Side-chain changes in a minibinder against a bacterial RAMA domain-containing protein

The target is a RAMA domain-containing protein from bacteria, or possibly one domain of it.

Target sequence: MRTIEVDFDVYKALMMRRPSEDVTENDVLRALLQLPRKKGPSAVPAAPAQGDWIAKGVRFPAGTEFRAHHKGQTYLARVESGALVLNGKRYDSPSSAAVSITGSAVNGWRFWEARSPGEASWKMIESMRRSRG

Starting minibinder sequence: SEEERERRFFEAFMRGRRANIAAYEEFIAELRAELGDPELDYPDMTPAQKRRGAEAQFERVREAAKDSLSEDETRRLFDEHFLQ

Predicted structure:
């Protein structure tokens, strides 16, 4: 492992992206730099290999990008291996991922926008649930 | 120094924030199991509910920092850096 010196503003920004101690600064930096995730020291096998994530009856293809803005920062997540991945951690619901950003209860279906692979436009994920009527 | 006080505040703030995140995850998991709804999620929050949540977060930080910072210092730092 290597070390770098960072100022307090950088330190705070990195720490704010760690919802728990098991998400390391290195995990956050790899995510921000768009490097592949690393498995932990005692990796458990990943979820089923299909890659798509289904939540509240909405199908998000593997590679779907998620975007949110919170207090002047943009957060990017991606659907990988059947889950939403944000800052190196896997989430089962949009709200759980959103809480890791805000630190408090929030409706993730009104927090995230998503863009399917190959699409140019972002859509609020709440609108995708309403299509079922 | 002011810098040292801000660092102590931030450390306390991070402890409270992580506790809030863990409490949310535990609460939702328990409620999903109890109600048999694995996709249960949080509803929309009104502005008043958001303000109450922010005050609850402040109280966690104040308690965690009480041996290092006065309540006035904690409120100032909280308002300056984390309520905006």
């Amino acid at each position: 492992m290597r070390t770098i010196e960072v100022d307090f503003d950088v330190y705070k920004a990195l720490m704010m992206r760690r919802p728990s101690e098991d998400v390391t600064e290195n995990d956050v930096l790899r995510a921000l730099l768009q490097l592949p995730r690393k498995k932990g020291p005692s990796a458990v096998p990943a979820a089923p290999a299909q890659g798509d994530w289904i939540a509240k009856g909405v199908r998000f293809p593997a590679g779907t990008e998620f975007r949110a803005h919170h207090k002047g920062q943009t957060y990017l997540a991606r659907v990988e291996s059947g889950a939403l991945v944000l800052n190196g951690k896997r989430y089962d619901s949009p709200s759980s991922a959103a809480v890791s950003i805000t630190g408090s209860a929030v409706n993730g279906w009104r927090f995230w926008e998503a863009r399917s692979p190959g699409e140019a436009s972002w859509k609020m994920i709440e609108s995708m649930r309403r299509s079922r009527g | 120094s002011e810098e040292e006080r801000e660092r102590r505040f931030f450390e306390a703030f991070m402890r409270g924030r992580r506790a809030n995140i863990a409490a949310y995850e535990e609460f939702i998991a328990e409620l999903r199991a109890e109600l048999g709804d694995p996709e249960l999620d949080y509803p929309d929050m009104t502005p008043a509910q958001k303000r109450r949540g922010a005050e609850a977060q402040f109280e966690r930080v104040r308690e965690a920092a009480k041996d290092s910072l006065s309540e006035d210092e904690t409120r100032r730092l909280f308002d300056e850096h984390f309520l905006q």

All the structures and effects described here are computed predictions, and none has been measured at the bench.

1. The first mutant changes Asp41 to Leu in the starting sequence, which is our initial working design. Asp41 sits in the loop after the binder's first helix, where it rests against target Ser95 and hydrogen-bonds to it. Predicted affinity is far lower, and the change is dropped. The mutant has no reliable position on the target, so there are no new contacts to read. Leucine branches much as aspartate does, but its side chain cannot accept a hydrogen bond, and it probably leaves the serine without a polar partner.

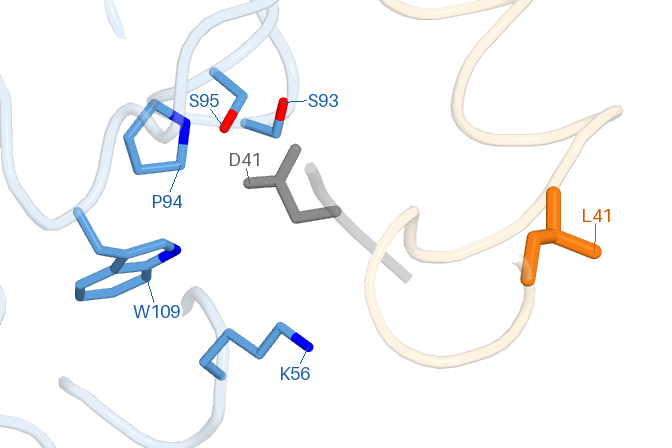
Asp41 to Leu, overlaid on the working design's pose, with the old side chain in gray, the new one in orange and target residues, including Ser93, Ser95 and Trp109, in blue. In every panel, a dashed line is a polar contact in that particular model; some don't hold up in repeat predictions, and the text doesn't count them.

2. Further along the same loop, Pro43 to Ala is combined with Asp44 to Gln. The proline only grazes target Asn107. The aspartate hydrogen-bonds to that asparagine and forms a salt bridge with target Arg110, though it also lies near the like charge of target Glu126. The pair is predicted to be severely damaging, and no convincing complex emerges. Removing the proline may loosen the loop, and neutralizing the aspartate gives up an ion pair, but we cannot apportion the loss between them.

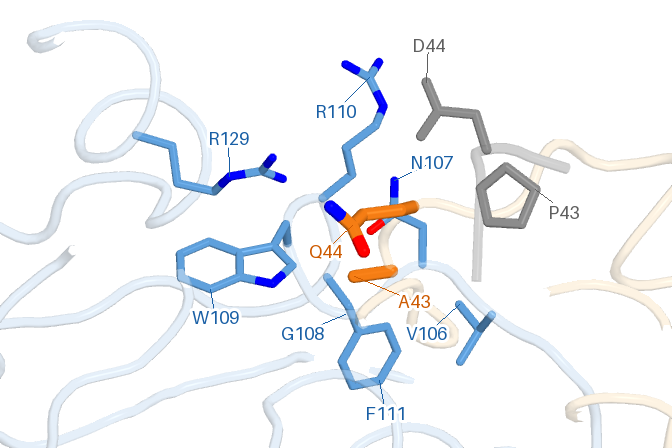
Pro43 to Ala and Asp44 to Gln, superimposed on the working design's pose near target Asn107, Trp109 and Arg110.

3. Next comes Tyr42 to Lys, at a loop position where the binder's aromatic ring lies against target Ala105. The result is a large predicted loss, with the binder's placement left uncertain. An alanine methyl offers a small nonpolar surface that a flat ring can cover. A flexible, charged lysine is presumably a poor substitute there.

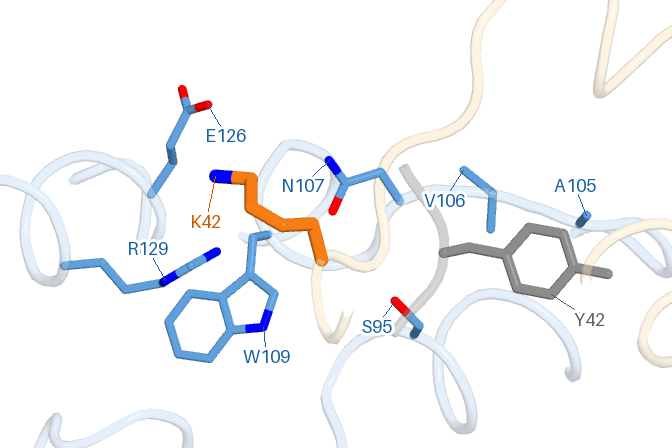
Tyr42 to Lys, laid over the working design's pose beside target Ala105, Val106 and Asn107.

4. In the binder's first helix, Met14 to Arg replaces a side chain that touches target Met15 and Met16. Predicted affinity falls, so the starting sequence remains the working design. Arg14 finds no lasting partner, and the binder shifts. Its Phe13 now reaches target Gly103 and its Tyr42 reaches target Val106 and Asn107, but its Glu6 and Phe10 leave target Phe8, and Glu6 loses a salt bridge to target Lys12. The likely trouble is that a charged guanidinium group sits poorly against two methionines.

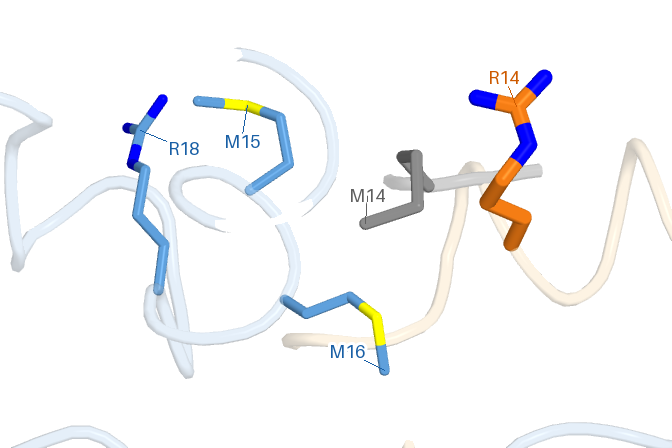
Met14 to Arg, shown with target Met15, Met16 and Arg18.

5. Phe13 to Tyr adds a hydroxyl to the neighboring residue of the binder, whose ring leans on target Met16. This is predicted to boost binding, and the mutant becomes the working design. Tyr13 keeps the methionine contact, and the differences appear in the binder's loop. Tyr42 gains contact with target Val106, Pro43 settles against target Asn107, and Asp44 trades its hydrogen bond to Asn107 and its salt bridge to target Arg110 for a salt bridge to target Lys56. Keeping the ring probably preserves the local packing, but the hydroxyl has no evident partner, so the contacts at this position do not explain the gain.

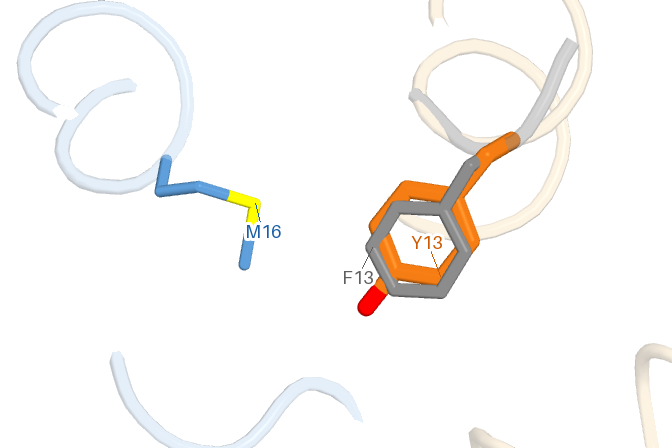
Phe13 to Tyr, next to target Met16.

6. With Tyr13 in place, this mutant pairs Arg17 to Val with Glu25 to Asn, both in the first helix. Arg17 hydrogen-bonds to the target backbone at Met16, Ser100, Ile101 and Thr102, and lies against Met16 and Gly103. Glu25 forms a salt bridge with target Lys89. Predicted affinity drops steeply, and the model cannot settle on a bound arrangement. Valine has neither the reach nor the donors to serve that cluster of carbonyls, which is a plausible cause, although the shorter, neutral residue at position 25 may also contribute.

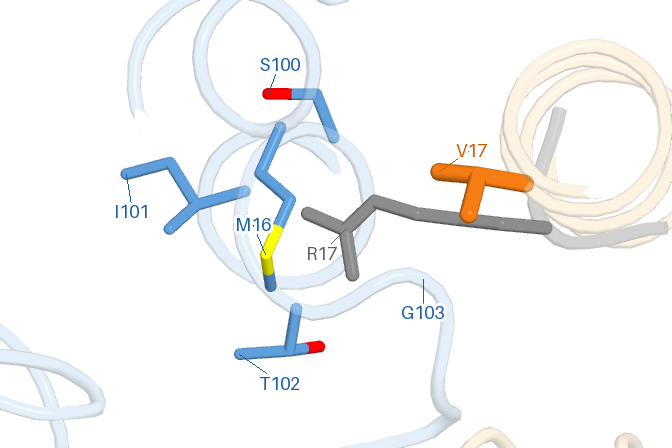
Arg17 to Val, with target Met16 and the stretch from Ser100 to Gly103.

7. Here Arg17 to Lys comes with Asp41 to Gly. The arginine makes the backbone hydrogen bonds just described, and in the current working design the aspartate bonds to target Ser93, Ser95 and Trp109. Together the changes are predicted to diminish binding greatly. No dependable structure results, so we have only chemistry to go on. Lysine keeps the charge but lacks arginine's broad, planar array of donors, while glycine removes the carboxylate and frees the loop backbone. Either could be enough.

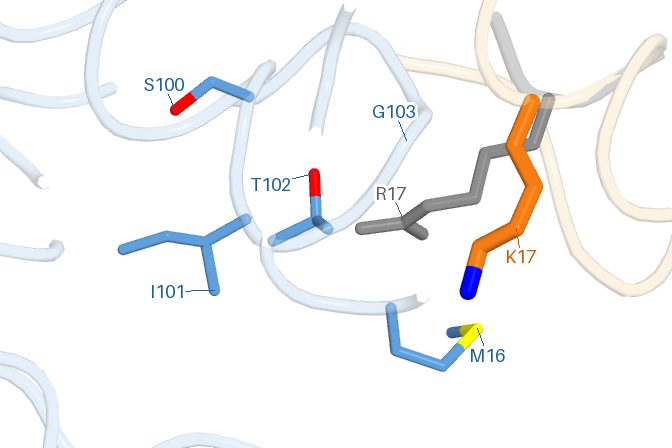
Arg17 to Lys, overlaid on the working design's pose among target Met16, Ser100, Ile101, Thr102 and Gly103.

8. Glu25 to Gln, made alone, swaps the binder carboxylate that pairs with target Lys89 for an amide of nearly the same size. Predicted affinity is much lower, and the working design keeps its glutamate. The mutant cannot be placed on the target with any assurance. Loss of the salt bridge is the obvious suspect, but without a trustworthy complex it is only a guess, and it does not establish that this position needs a charge.

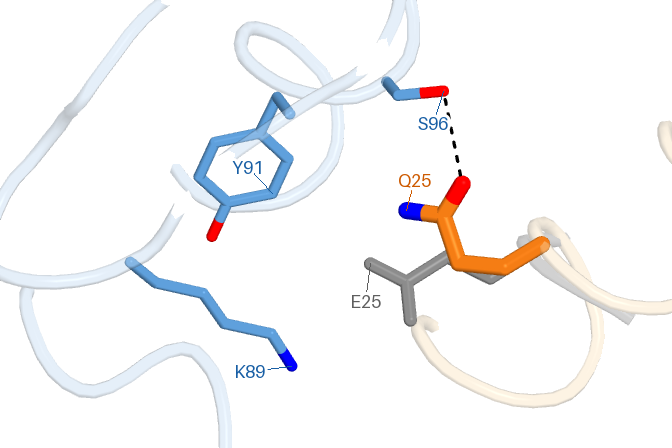
Glu25 to Gln, shown with target Lys89, Tyr91 and Ser96.

9. Glu39 to Gln makes the same substitution in the binder's loop. Glu39 lies against target Lys56 and is hydrogen-bonded to it, with the backbones of both residues taking part. A heavy predicted loss follows, and the binding mode becomes ill-defined. Glutamine could in principle keep the backbone interactions, so the contacts do not fully account for this. Perhaps the carboxylate is the better acceptor here, or its charge helps beside the lysine.

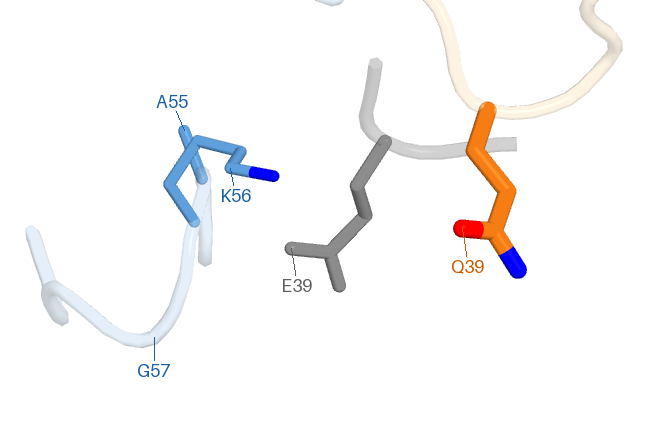
Glu39 to Gln, superimposed on the working design's pose alongside target Ala55, Lys56 and Gly57.

10. Ile21 to Met and Tyr24 to Arg alter adjacent turns of the first helix. Ile21 nestles among target Pro19, Val99, Ser100 and Gly103, while Tyr24 covers target Ser96, Val99 and Ala105. The combination is predicted to be highly damaging and yields no credible docking. Both original residues shield Val99, and replacing them with a more flexible chain and a charged one probably spoils that shared packing. Their separate effects are unknown.

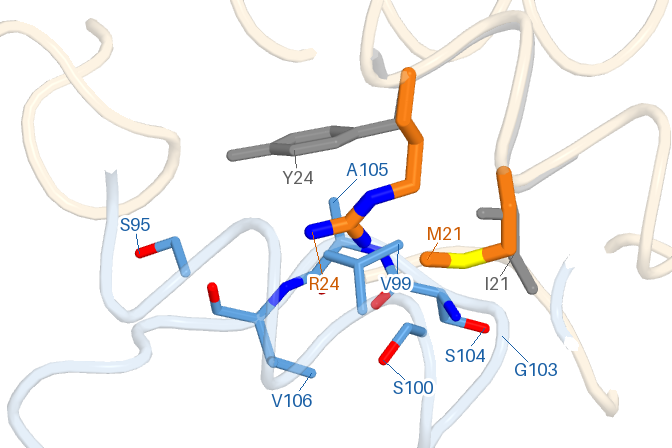
Ile21 to Met and Tyr24 to Arg, laid over the working design's pose near target Val99, Ser100, Gly103 and Ala105.

11. This mutant combines Ile21 to Phe in the helix with Pro43 to Lys in the loop. The isoleucine occupies the site around target Pro19 and Val99, and the proline rests on target Asn107. Predicted affinity falls sharply, with no well-determined complex to inspect. A phenyl ring may be too bulky for the isoleucine's place, and lysine may cost the loop some rigidity, but neither change can be singled out.

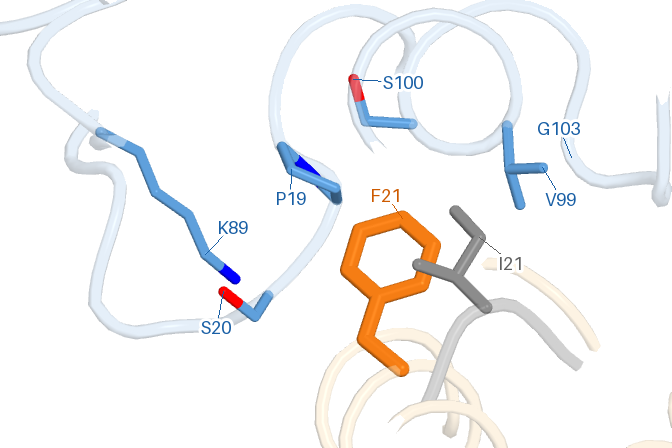
Ile21 to Phe, overlaid on the working design's pose with target Pro19, Val99, Ser100 and Gly103.

12. Tyr42 to Leu returns to the binder's loop tyrosine, which in the working design spans target Ala105, Val106 and Asn107. The change is predicted to diminish binding severely, and the binder's orientation is unresolved. Since lysine and leucine both fare badly here, hydrophobicity alone seems insufficient. This stretch of the target probably suits the breadth and stiffness of an aromatic ring, though a role for the hydroxyl is not excluded.

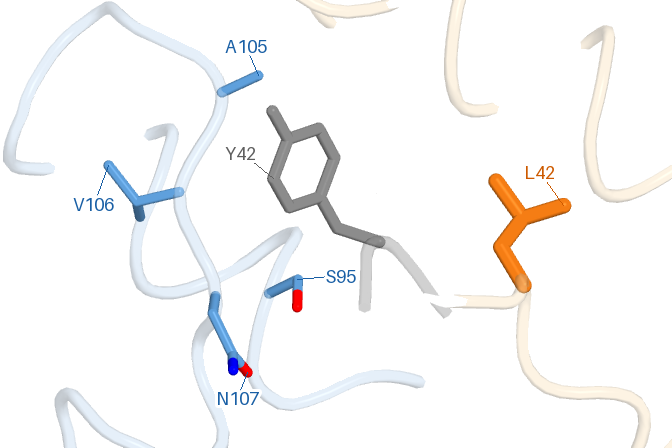
Tyr42 to Leu, superimposed on the working design's pose beside target Ala105, Val106 and Asn107.

13. Glu25 to Gln now appears together with Ala65 to Val. Glu25 has its salt bridge to target Lys89, whereas Ala65, in the binder's second helix, has no persistent contact with the target. Predicted affinity rises, and both changes join Tyr13 in the working design. Gln25 lies against target Ser96 and hydrogen-bonds to both its side chain and its backbone. Val65 stays out of the interface, and binder Met14 loses touch with target Met16. An amide, able to donate and accept hydrogen bonds, suits the serine, yet the same glutamine gives a large predicted loss in mutant 8, which differs only in lacking Val65. The valine may alter the binder's internal packing so that the glutamine can engage, but the contacts do not show how, and Val65 is not tested alone.

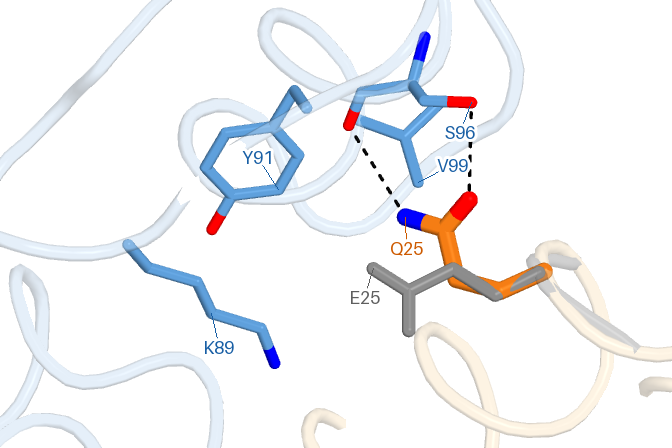
Glu25 to Gln, with target Lys89, Tyr91, Ser96 and Val99.

14. Phe10 to His changes a ring early in the first helix that is surrounded by target Phe8, Tyr11, Lys12, Met15 and Met16. Predicted affinity is lower, and the phenylalanine stays. His10 makes no stable contact with the target. Further along the helix, binder Arg17 loses its hold on target Met16, and binder Arg18 loses its hydrogen bond to the backbone of the target's own Arg18. Histidine is likely too small and polar for this mostly hydrophobic patch, leaving the helix less firmly seated.

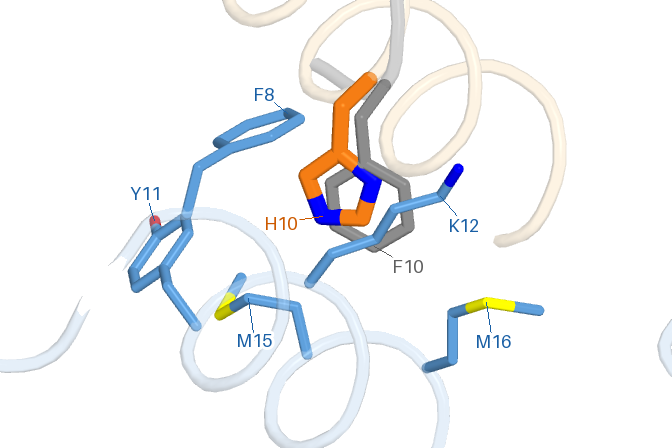
Phe10 to His, shown with target Phe8, Tyr11, Lys12, Met15 and Met16.

15. Met14 to Leu replaces a binder methionine that now touches only target Met15. Predicted affinity is essentially unchanged, and the working design keeps Met14. Leucine makes the same contact, and a hydrogen bond appears between binder Glu11 and target Tyr11 without any clear net benefit. Set beside the arginine in mutant 4, this suggests that the position prefers a nonpolar side chain but allows some variation in shape.

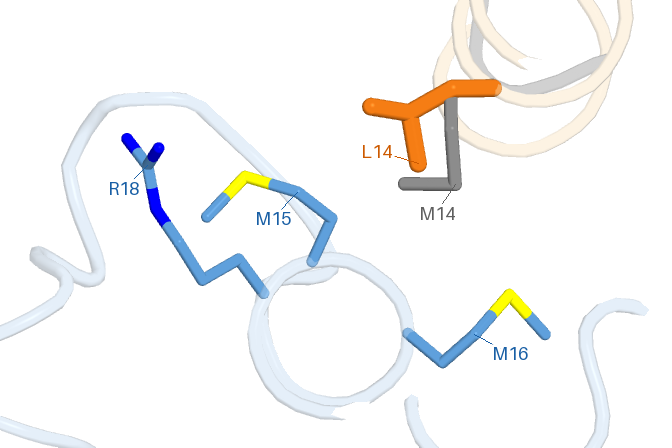
Met14 to Leu, beside target Met15, Met16 and Arg18.

16. Met14 to Leu is paired with Ala48 to Glu. The methionine rests on target Met15, and Ala48, in the second helix, has no regular partner on the target. The pair is predicted to be tolerated, with no real advantage, and is not carried forward. Leu14 again meets target Met15, binder Glu11 again bonds to target Tyr11, and Glu48 remains out of contact, which is probably why the added charge makes little difference.

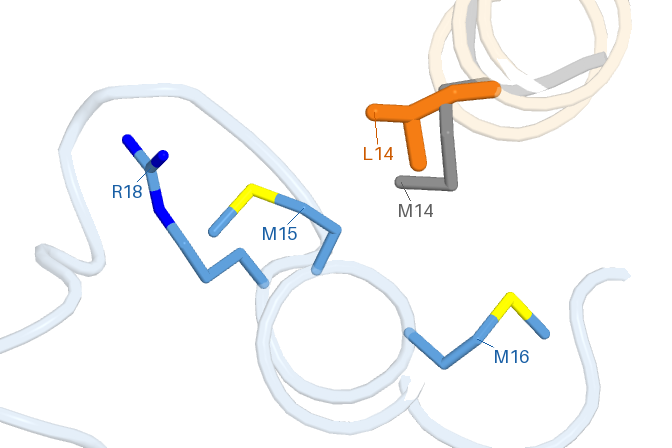
Met14 to Leu in the double mutant, with target Met15, Met16 and Arg18.

The best design overall is mutant 13, which carries Phe13 to Tyr, Glu25 to Gln and Ala65 to Val. Its predicted affinity is far higher than that of the starting design, and its interface is modelled with confidence.

Final sequence: SEEERERRFFEAYMRGRRANIAAYQEFIAELRAELGDPELDYPDMTPAQKRRGAEAQFERVREAVKDSLSEDETRRLFDEHFLQ

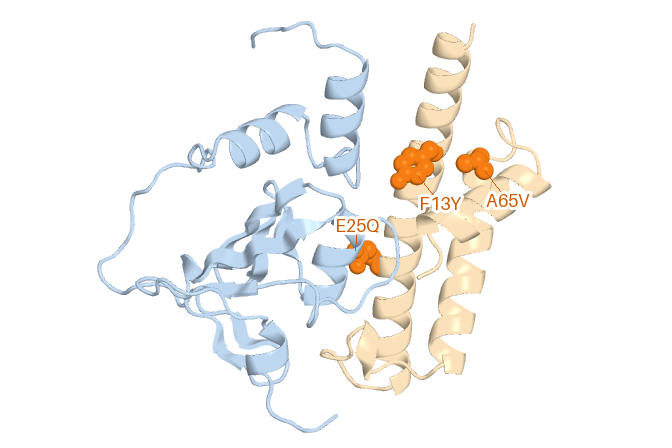
The whole final complex, with the target in pale blue, the binder in pale orange and the side chains changed from the start (Tyr13, Gln25 and Val65) as orange spheres.

The predictions favor a binder that holds this target with one helix and the loop that follows it. On the helix, they favor a large nonpolar ring at position 10 against the target surface from Phe8 to Met16, tyrosine at 13 beside target Met16, and methionine or leucine at 14 on target Met15. Arg17 supplies donors to the target's backbone carbonyls, while Ile21 and Tyr24 cover target Val99. Those three look worth keeping, although they are changed only in double mutants. Glutamine at 25, facing target Ser96, is favored when Val65 accompanies it; with Ala65, glutamate is much preferred.

In the loop, the predictions favor glutamate at 39 beside target Lys56, aspartate at 41 to accept hydrogen bonds from target Ser93, Ser95 and Trp109, and tyrosine at 42 across target Ala105 to Asn107. Pro43 and Asp44 also seem best retained, again on the evidence of paired changes. The modelling argues against putting histidine at 10 or a positive charge at 14, removing the loop's carboxylates, or trading the Tyr42 ring for an aliphatic or charged chain. It also cautions against taking Gln25 without Val65, since a residue outside the interface can decide whether a change within it is predicted to be advantageous.